The binder covered a loop-rich surface of a DUF2917 domain-containing protein from Paracidovorax, where prolines and other nonpolar side chains lay beside several glutamates. All structures and effects described here were computed, and none came from experiment.

Target sequence: MQALQPSSAFSVECNTTSDATPPRLCLRHREDGDILLDLPGAVMEAQFEAVDGYLVFTTENTPYEEALHVHWIARDGRVLDAVELSAPYTPAIFANAVLAAPRTVRFTFFNDGRLWSVEVARTPRRQWHGPPYPARRRARWWRPGWLLIAVQ

Starting minibinder: MRLEDEEDLSPEEEEKAAPFIDEGKKLMAKMRQLKEEGKLSEELKNKLFSILDEQGDILQKLLRGEISLDEAKAEVKKLVEKAKEYIRKYA

A model of the two together, with the target as the first chain:
């Protein structure tokens, strides 16, 4: 299936409770226990899957300055692309997530009326413009990316 | 790499901040619970988010020395009760 669908492929196996370090999540694939992900965050907010990978949304659980991490992960567990959404001193909650198009998840994050979307391209593309503030790509700048983030 | 320009808290400041961060985490957890139960309407979300914003403002004032620890605790206690009332009324 080329379109994204809600997924339960990964379960949280461990997370950090450290106050002094960035939180990390360990996610284990339920059907292939050799696949283990080490992602930033403290809460897995949502996961989706398609024939070519997994789209995973995590947050840091930092109440007065929240961060959302979005990862595109190959079926074998390699992280292919990542974006981050956070702003200084800005609380947020990941909510109202829907599949707005076959490879697009739409959601709210900041409590400011803006609607965000993440689209997963079929092949990585060079992006000549950065994502809209305050989103940031976490991939190396010279690499094409799969994740297209937008706001309306 | 961890951001070098983030303000580091002294151990004493971290100890002062911890209960306020814990209260913020409790409110976030409650909002997630209400969301999972289908009880987090847009109206309730806006109200609880306002509480979270105010809690953050109080912590900032405390860390800047603009209010005392006792003042900050009293204000957060009022906000916790206000959040409980919003949940009772709108959930």
């Amino acid at each position: 299936m080329q379109a994204l669908q809600p997924s339960s492929a990964f379960s949280v196996e461990c997370n950090t409770t450290s106050d002094a370090t960035p939180p990390r999540l360990c996610l284990r694939h339920r059907e292939d226990g050799d696949i283990l992900l080490d992602l930033p965050g403290a809460v897995m907010e949502a996961q989706f899957e398609a024939v070519d990978g997994y789209l995973v949304f995590t947050t840091e659980n930092t109440p007065y300055e929240e961060a959302l991490h979005v990862h595109w992960i190959a079926r074998d567990g390699r992280v292919l692309d990542a974006v981050e959404l956070s702003a200084p001193y800005t609380p947020a909650i990941f909510a109202n997530a829907v599949l707005a198009a076959p490879r697009t998840v739409r959601f709210t994050f900041f409590n400011d009326g803006r609607l965000w979307s993440v689209e997963v391209a079929r092949t990585p593309r060079r992006q000549w413009h950065g994502p809209p503030y305050p989103a940031r790509r976490r991939a190396r700048w010279w690499r094409p990316g799969w994740l297209l983030i937008a706001v309306q | 790499m961890r951001l070098e320009d983030e303000e580091d808290l002294s151990p004493e400041e971290e100890e002062k901040a911890a209960p306020f961060i814990d209260e913020g985490k409790k409110l976030m957890a409650k909002m997630r619970q209400l969301k999972e139960e289908g009880k987090l309407s847009e109206e309730l979300k806006n109200k609880l988010f306002s509480i979270l914003d105010e809690q953050g403002d109080i912590l900032q004032k405390l860390l800047r020395g603009e209010i005392s620890l006792d003042e900050a605790k009293a204000e957060v206690k009022k906000l916790v009760e206000k959040a409980k009332e919003y949940i009772r009324k709108y959930a």

Two helices supplied most of the binder's contacts. Each design was made from the best so far, the incumbent, and compared with it. All mutations were in the binder.

## Design 1

N46->D, Q55->T and G56->Y changed the second helix. N46 had hydrogen-bonded to target N111, Q55 had bonded to and packed against target Y64, and G56 had grazed that ring. The design scored level with the incumbent, which stayed. D46 kept its bond, and T55 and Y56 both lay against Y64, but the position 55 bond and binder L59's contact disappeared. Gains and losses may have cancelled.

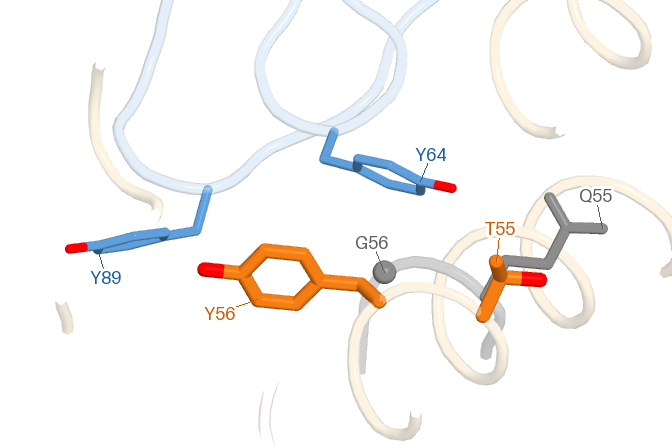
Q55->T and G56->Y near target Y64 and Y89, with old side chains gray, new ones orange and target residues blue. The close-ups each come from a single predicted structure, whose polar contacts are dashed; the text goes by what most predictions agree on, which may be fewer bonds.

## Design 2

D5->Y replaced a loop residue that had no lasting target contact. It was computed to be neutral and was not kept. Y5 rested against target E65, apparently adding little.

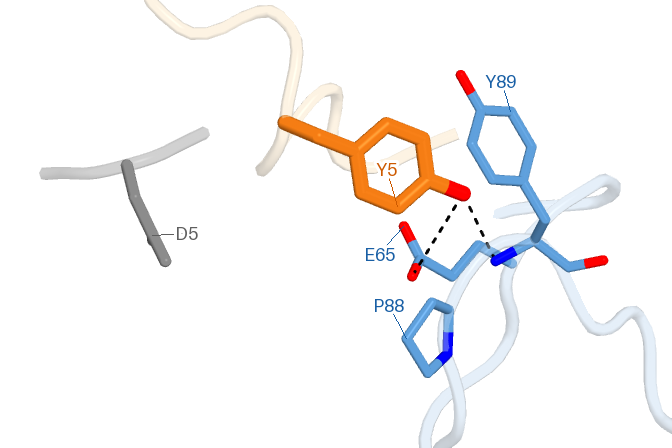
D5->Y near target E65, P88 and Y89, with the old binder superimposed on the new pose.

## Design 3

F20->H, K35->I, Q55->L and L59->S came together. F20, Q55 and L59 had contacted target Y64, while K35 had formed a salt bridge with target E45, bonded to the F94 backbone and touched A95. The design scored far below the incumbent, and no reliable binding pose emerged. Isoleucine cannot make lysine's polar contacts, a plausible but untested cause.

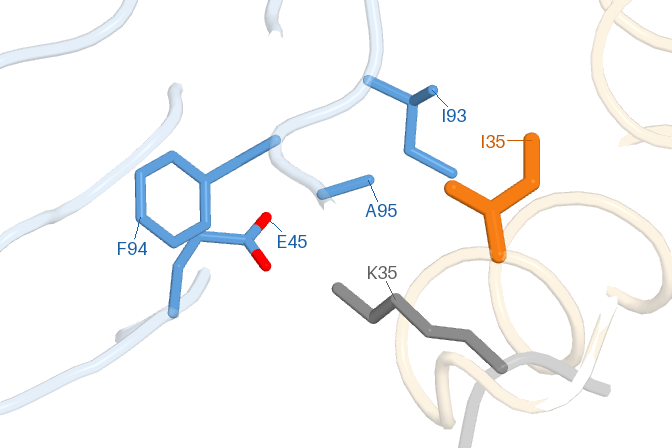
K35->I near target E45, F94 and A95, overlaid on the earlier pose.

## Design 4

M31->F, F49->Y and G56->W enlarged three residues. M31 had touched target I93, F49 had nestled among target P91, A92, I93 and N111, and G56 had skimmed target Y64. The set was predicted to destabilize the complex severely, leaving the binder's placement uncertain. The added bulk may not have fitted.

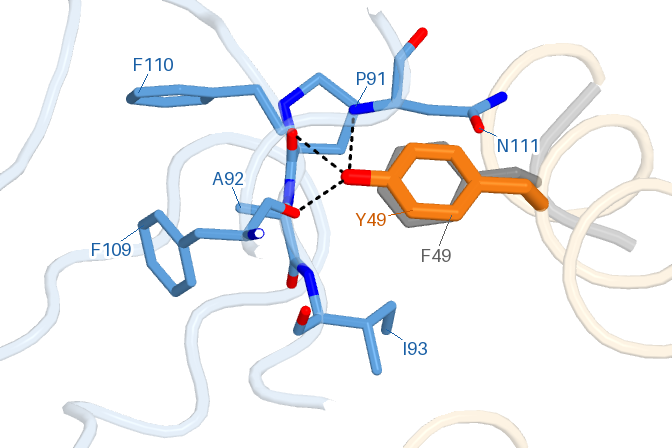
F49->Y among target P91, A92, I93 and N111.

## Design 5

E42->Q removed a charge that had only brushed target N96. The score hardly moved, and the incumbent remained. Q42 hydrogen-bonded to target N111 while binder M31 lost contact with target I93, possibly an even trade.

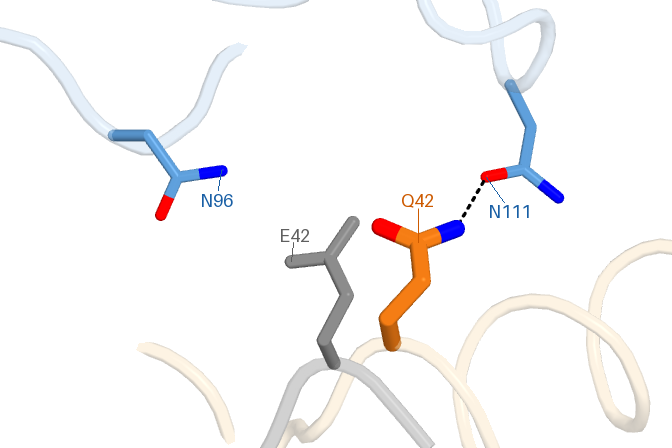
E42->Q near target N96 and N111.

## Design 6

K25->E altered a residue lying against target P63, while Q55->M and G56->M altered two beside target Y64. The combination was computed to be highly unfavorable, with no dependable pose. Reversing a positive charge near an acidic surface could have contributed, though this was not isolated.

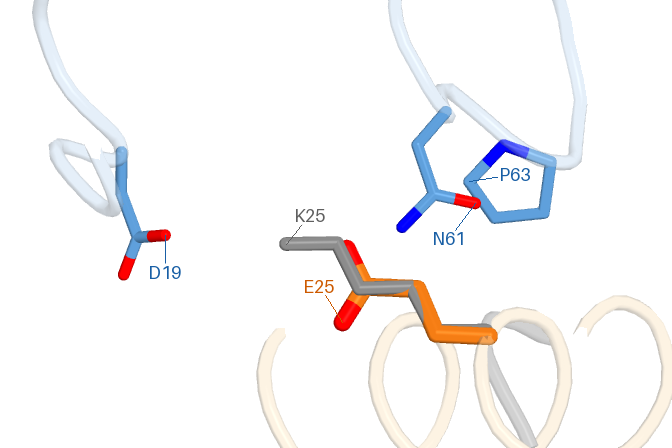
K25->E near target D19, N61 and P63, overlaid on the earlier pose.

## Design 7

R2->Q, F49->Y and L52->V were combined. R2 had touched target P22, F49 the target's P91–I93 stretch and N111, and L52 target P63, Y64 and P91. This design fell far below the incumbent and could not be placed confidently. It shared F49->Y with design 4, suggesting that a hydroxyl suited this largely nonpolar site poorly.

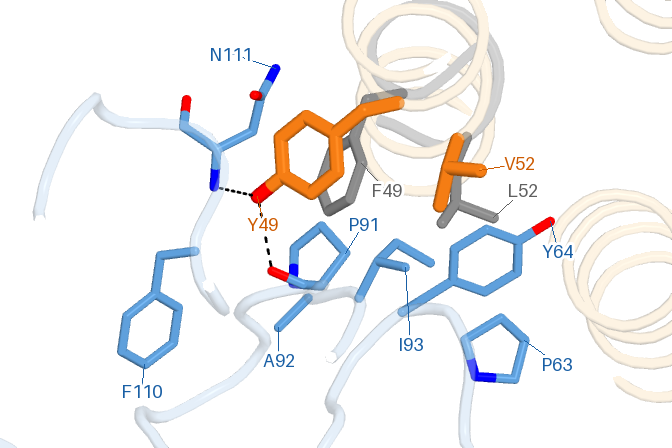
F49->Y and L52->V near target P63, Y64, P91 and I93.

## Design 8

R2->E, K45->Q and G56->M replaced residues that had, respectively, touched target P22, hydrogen-bonded to target N111 and grazed target Y64. They were predicted to destabilize the complex and were dropped. Q45 kept the bond and M56 met Y64, but E2 had no persistent contact. Losing two positive charges and adding a negative one probably suited the acidic target badly.

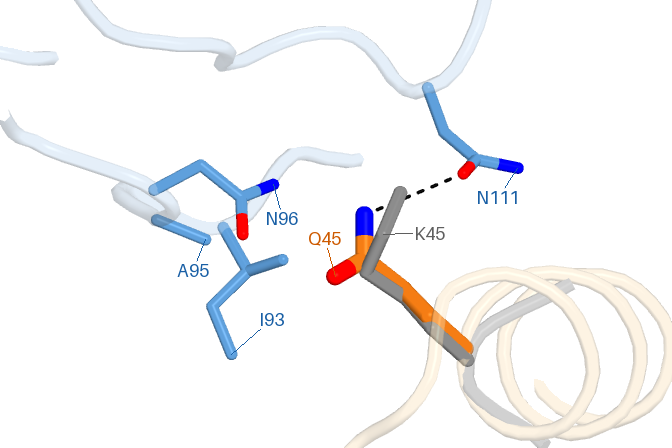
K45->Q near target I93, A95, N96 and N111.

## Design 9

D53->S shortened a second-helix residue that had scarcely reached target P91. The design scored far above the incumbent and replaced it. S53 made just as little contact, so contacts did not explain the gain. Removing a carboxylate may have eased repulsion or the cost of shedding water beside the proline.

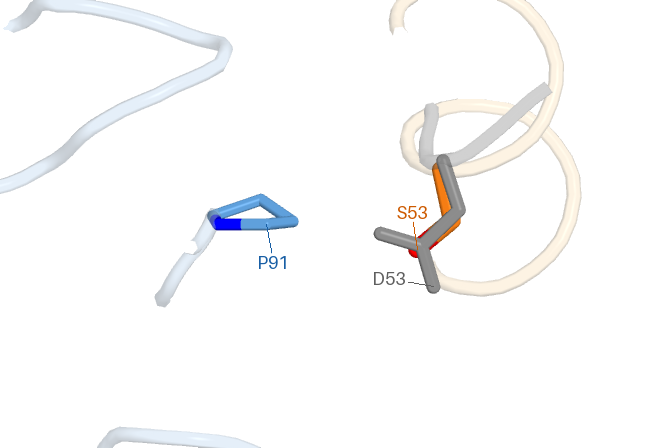
D53->S beside target P91.

## Design 10

D5->Y, N46->Y, F49->I and S53->T were made together. D5 had been free of steady contacts, N46 had bonded to target N111, F49 had packed against target P91–I93 and N111, and S53 had grazed P91. The set was computed to be favorable, and all four were carried forward.

Y46 lay against N111 and made a backbone hydrogen bond with it, I49 kept the phenylalanine's partners, and Y5 and T53 made only marginal contact. Binder K45 switched its bond from N111 to target T108, binder Q60 reached target Y89, and binder L52 left target Y64. A better joint fit at 46 and 49 was a plausible reason, although neither mutation was isolated.

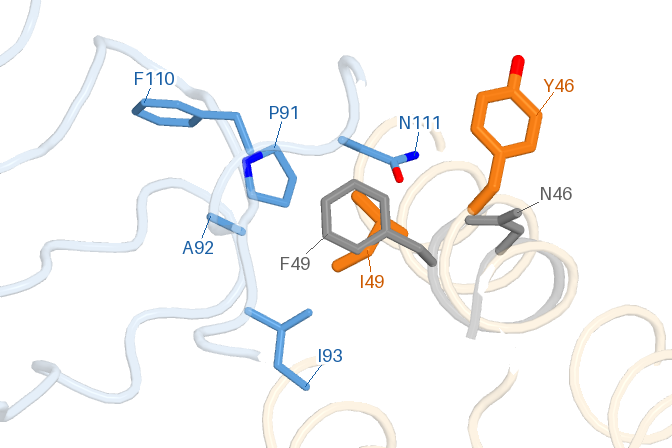
F49->I and N46->Y near target P91, I93 and N111.

## Design 11

R32->W, I49->W and Q60->I came next. R32 had formed salt bridges with target E45 and E66, bonded to target T59 and N61, and touched target V43. I49 had sat against the target's P91–I93 stretch, and Q60 against target Y89. The mutations were predicted to destabilize the complex greatly, and no trustworthy pose was found. Tryptophan could not reproduce arginine's polar network and may also have crowded position 49.

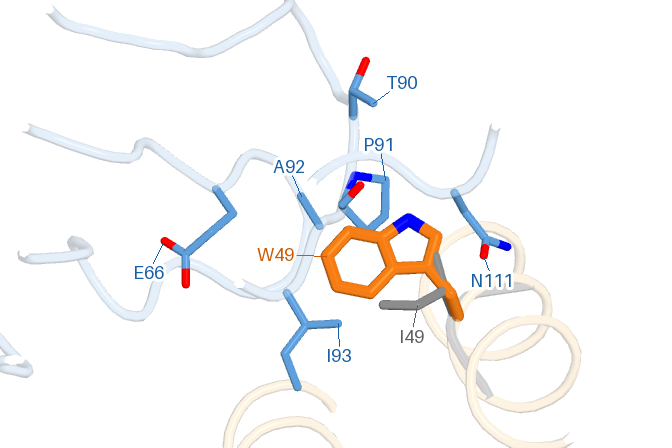
I49->W near target P91, I93 and N111, overlaid on the earlier pose.

## Design 12

R32->M and K35->R changed both partners of target E45. They came with L40->V, at a faint contact with target I93, and Y46->F, beside target N111. The result was computed to be strongly unfavorable, without a credible pose. As in design 11, losing R32's salt bridges was a likely contributor.

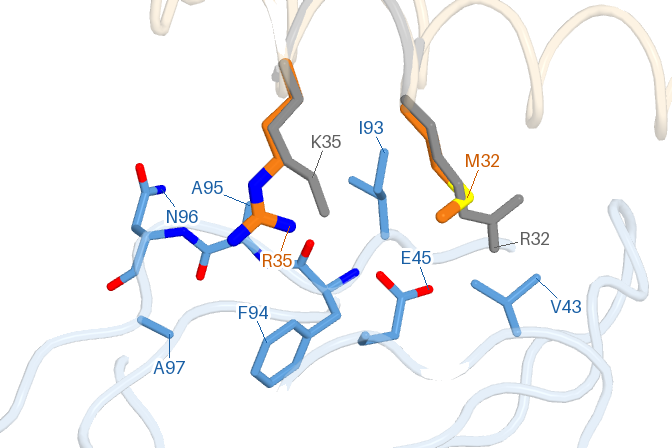
R32->M and K35->R near target V43, E45 and F94, overlaid on the earlier pose.

## Design 13

M28->H, T53->I, G56->L and Q60->H replaced residues lying near target P63, P91, Y64 and Y89, respectively. The design scored about the same as the incumbent and was not adopted. H28 bonded to target N61, E66 and the A92 backbone, I53 packed against P91, L56 met both tyrosines, and H60 stayed on Y89. However, binder R32 lost target T59, binder I49 lost target I93, and binder L59 lost Y64. The new contacts seemed to displace old ones.

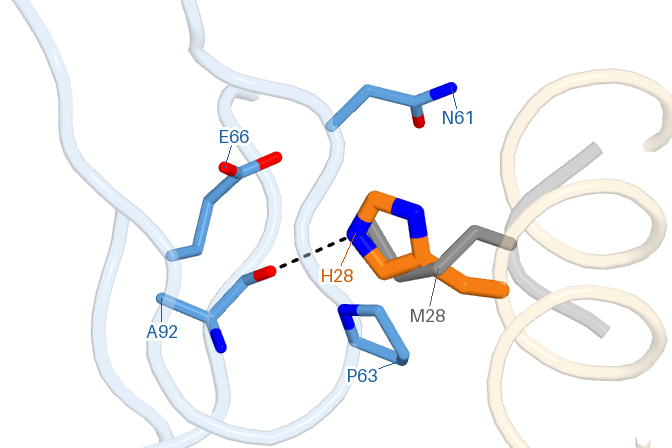
M28->H among target N61, P63, E66 and A92.

## Design 14

I49->F restored the original residue where isoleucine had contacted target P91, A92, I93 and N111. Alone, it dropped the design far below the incumbent. F49 reached the same partners and binder L52 regained target Y64, but binder Y46 lost both its packing and its backbone bond with N111. The ring, tolerated beside the original N46, probably competed with Y46 for space.

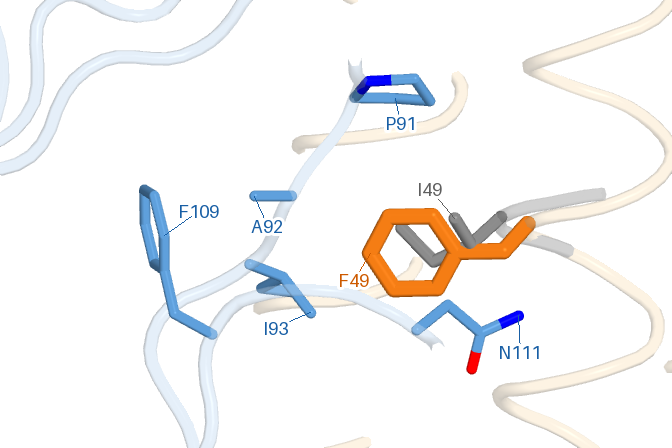
I49->F among target P91, A92, I93 and N111.

## Design 15

K25->Y, E42->D and K45->Y were combined. K25 had touched target P63, E42 now bonded to target N96, and K45 had touched target I93 and bonded to target T108. A large destabilization of the complex was predicted. Y25 and D42 kept their partners, and Y45 bonded to the backbone of target I93 and F109 while packing more widely. Binder Y46, however, lost its backbone bond with target N111. That loss and the removal of two lysines may have outweighed the additions.

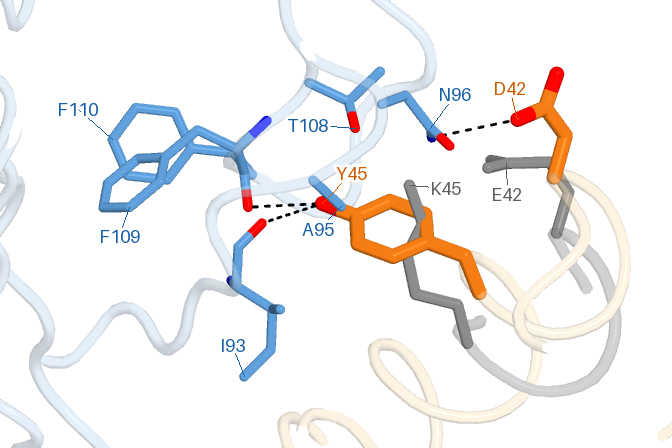
K45->Y and E42->D near target I93, N96, T108 and F109.

## Design 16

E6->Y, I49->L and L52->V replaced residues that had, respectively, bonded to target T21, packed against target P91–I93 and N111, and touched P91. The design scored above the incumbent and succeeded it. Y6 lay against target D19, L49 kept all the isoleucine's partners, and V52 reached target P63, Y64 and P91. Binder E4 also engaged P63 and Y64, while binder M31 left I93. Closer seating and one less negative charge may both have helped.

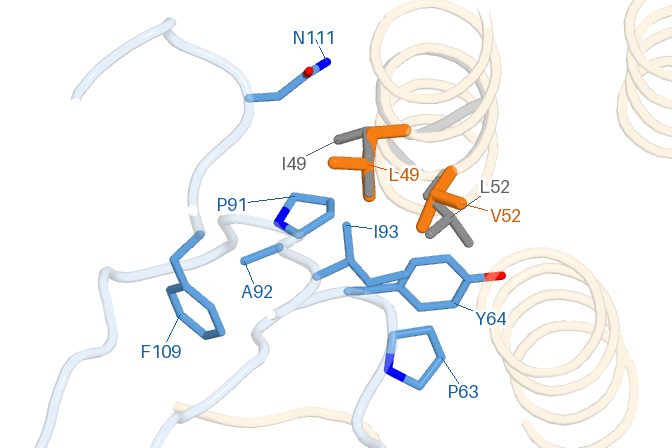
I49->L and L52->V near target P63, Y64, P91 and I93.

## What the predictions favored

Design 16 was the best overall and scored far above the start, with a confidently modelled interface. It carried D5->Y, E6->Y, N46->Y, F49->L, L52->V and D53->T.

Final minibinder: MRLEYYEDLSPEEEEKAAPFIDEGKKLMAKMRQLKEEGKLSEELKYKLLSIVTEQGDILQKLLRGEISLDEAKAEVKKLVEKAKEYIRKYA

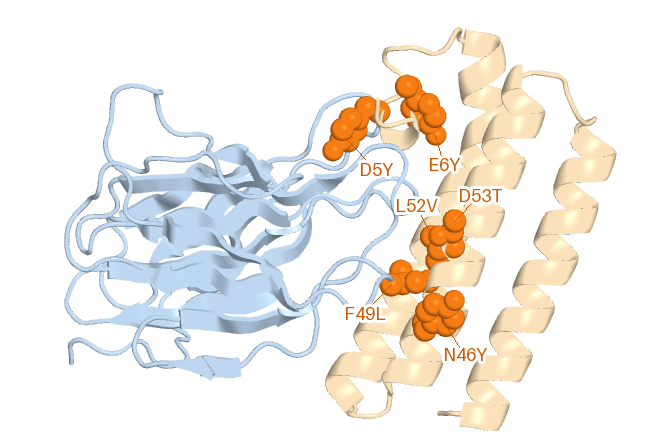
The final complex, with the target pale blue, the binder pale orange and the changed side chains as orange spheres.

The predictions favored keeping binder R32 and K35 against the target's acidic patch at E45 and E66, although neither was mutated alone. They favored aliphatic isoleucine or leucine at binder position 49 against target P91–I93, with binder Y46 held against target N111. Target P63 and Y64 were covered by binder K25, M28, V52, Q55 and L59, and uncharged serine or threonine suited binder position 53.

Aromatic residues at 49 alongside Y46, aspartate at 53, and mutation sets that removed basic interface residues were disfavored. Larger side chains at binder position 56 brought no net gain in any combination tried, and extra contacts did not appear to help when established ones were lost.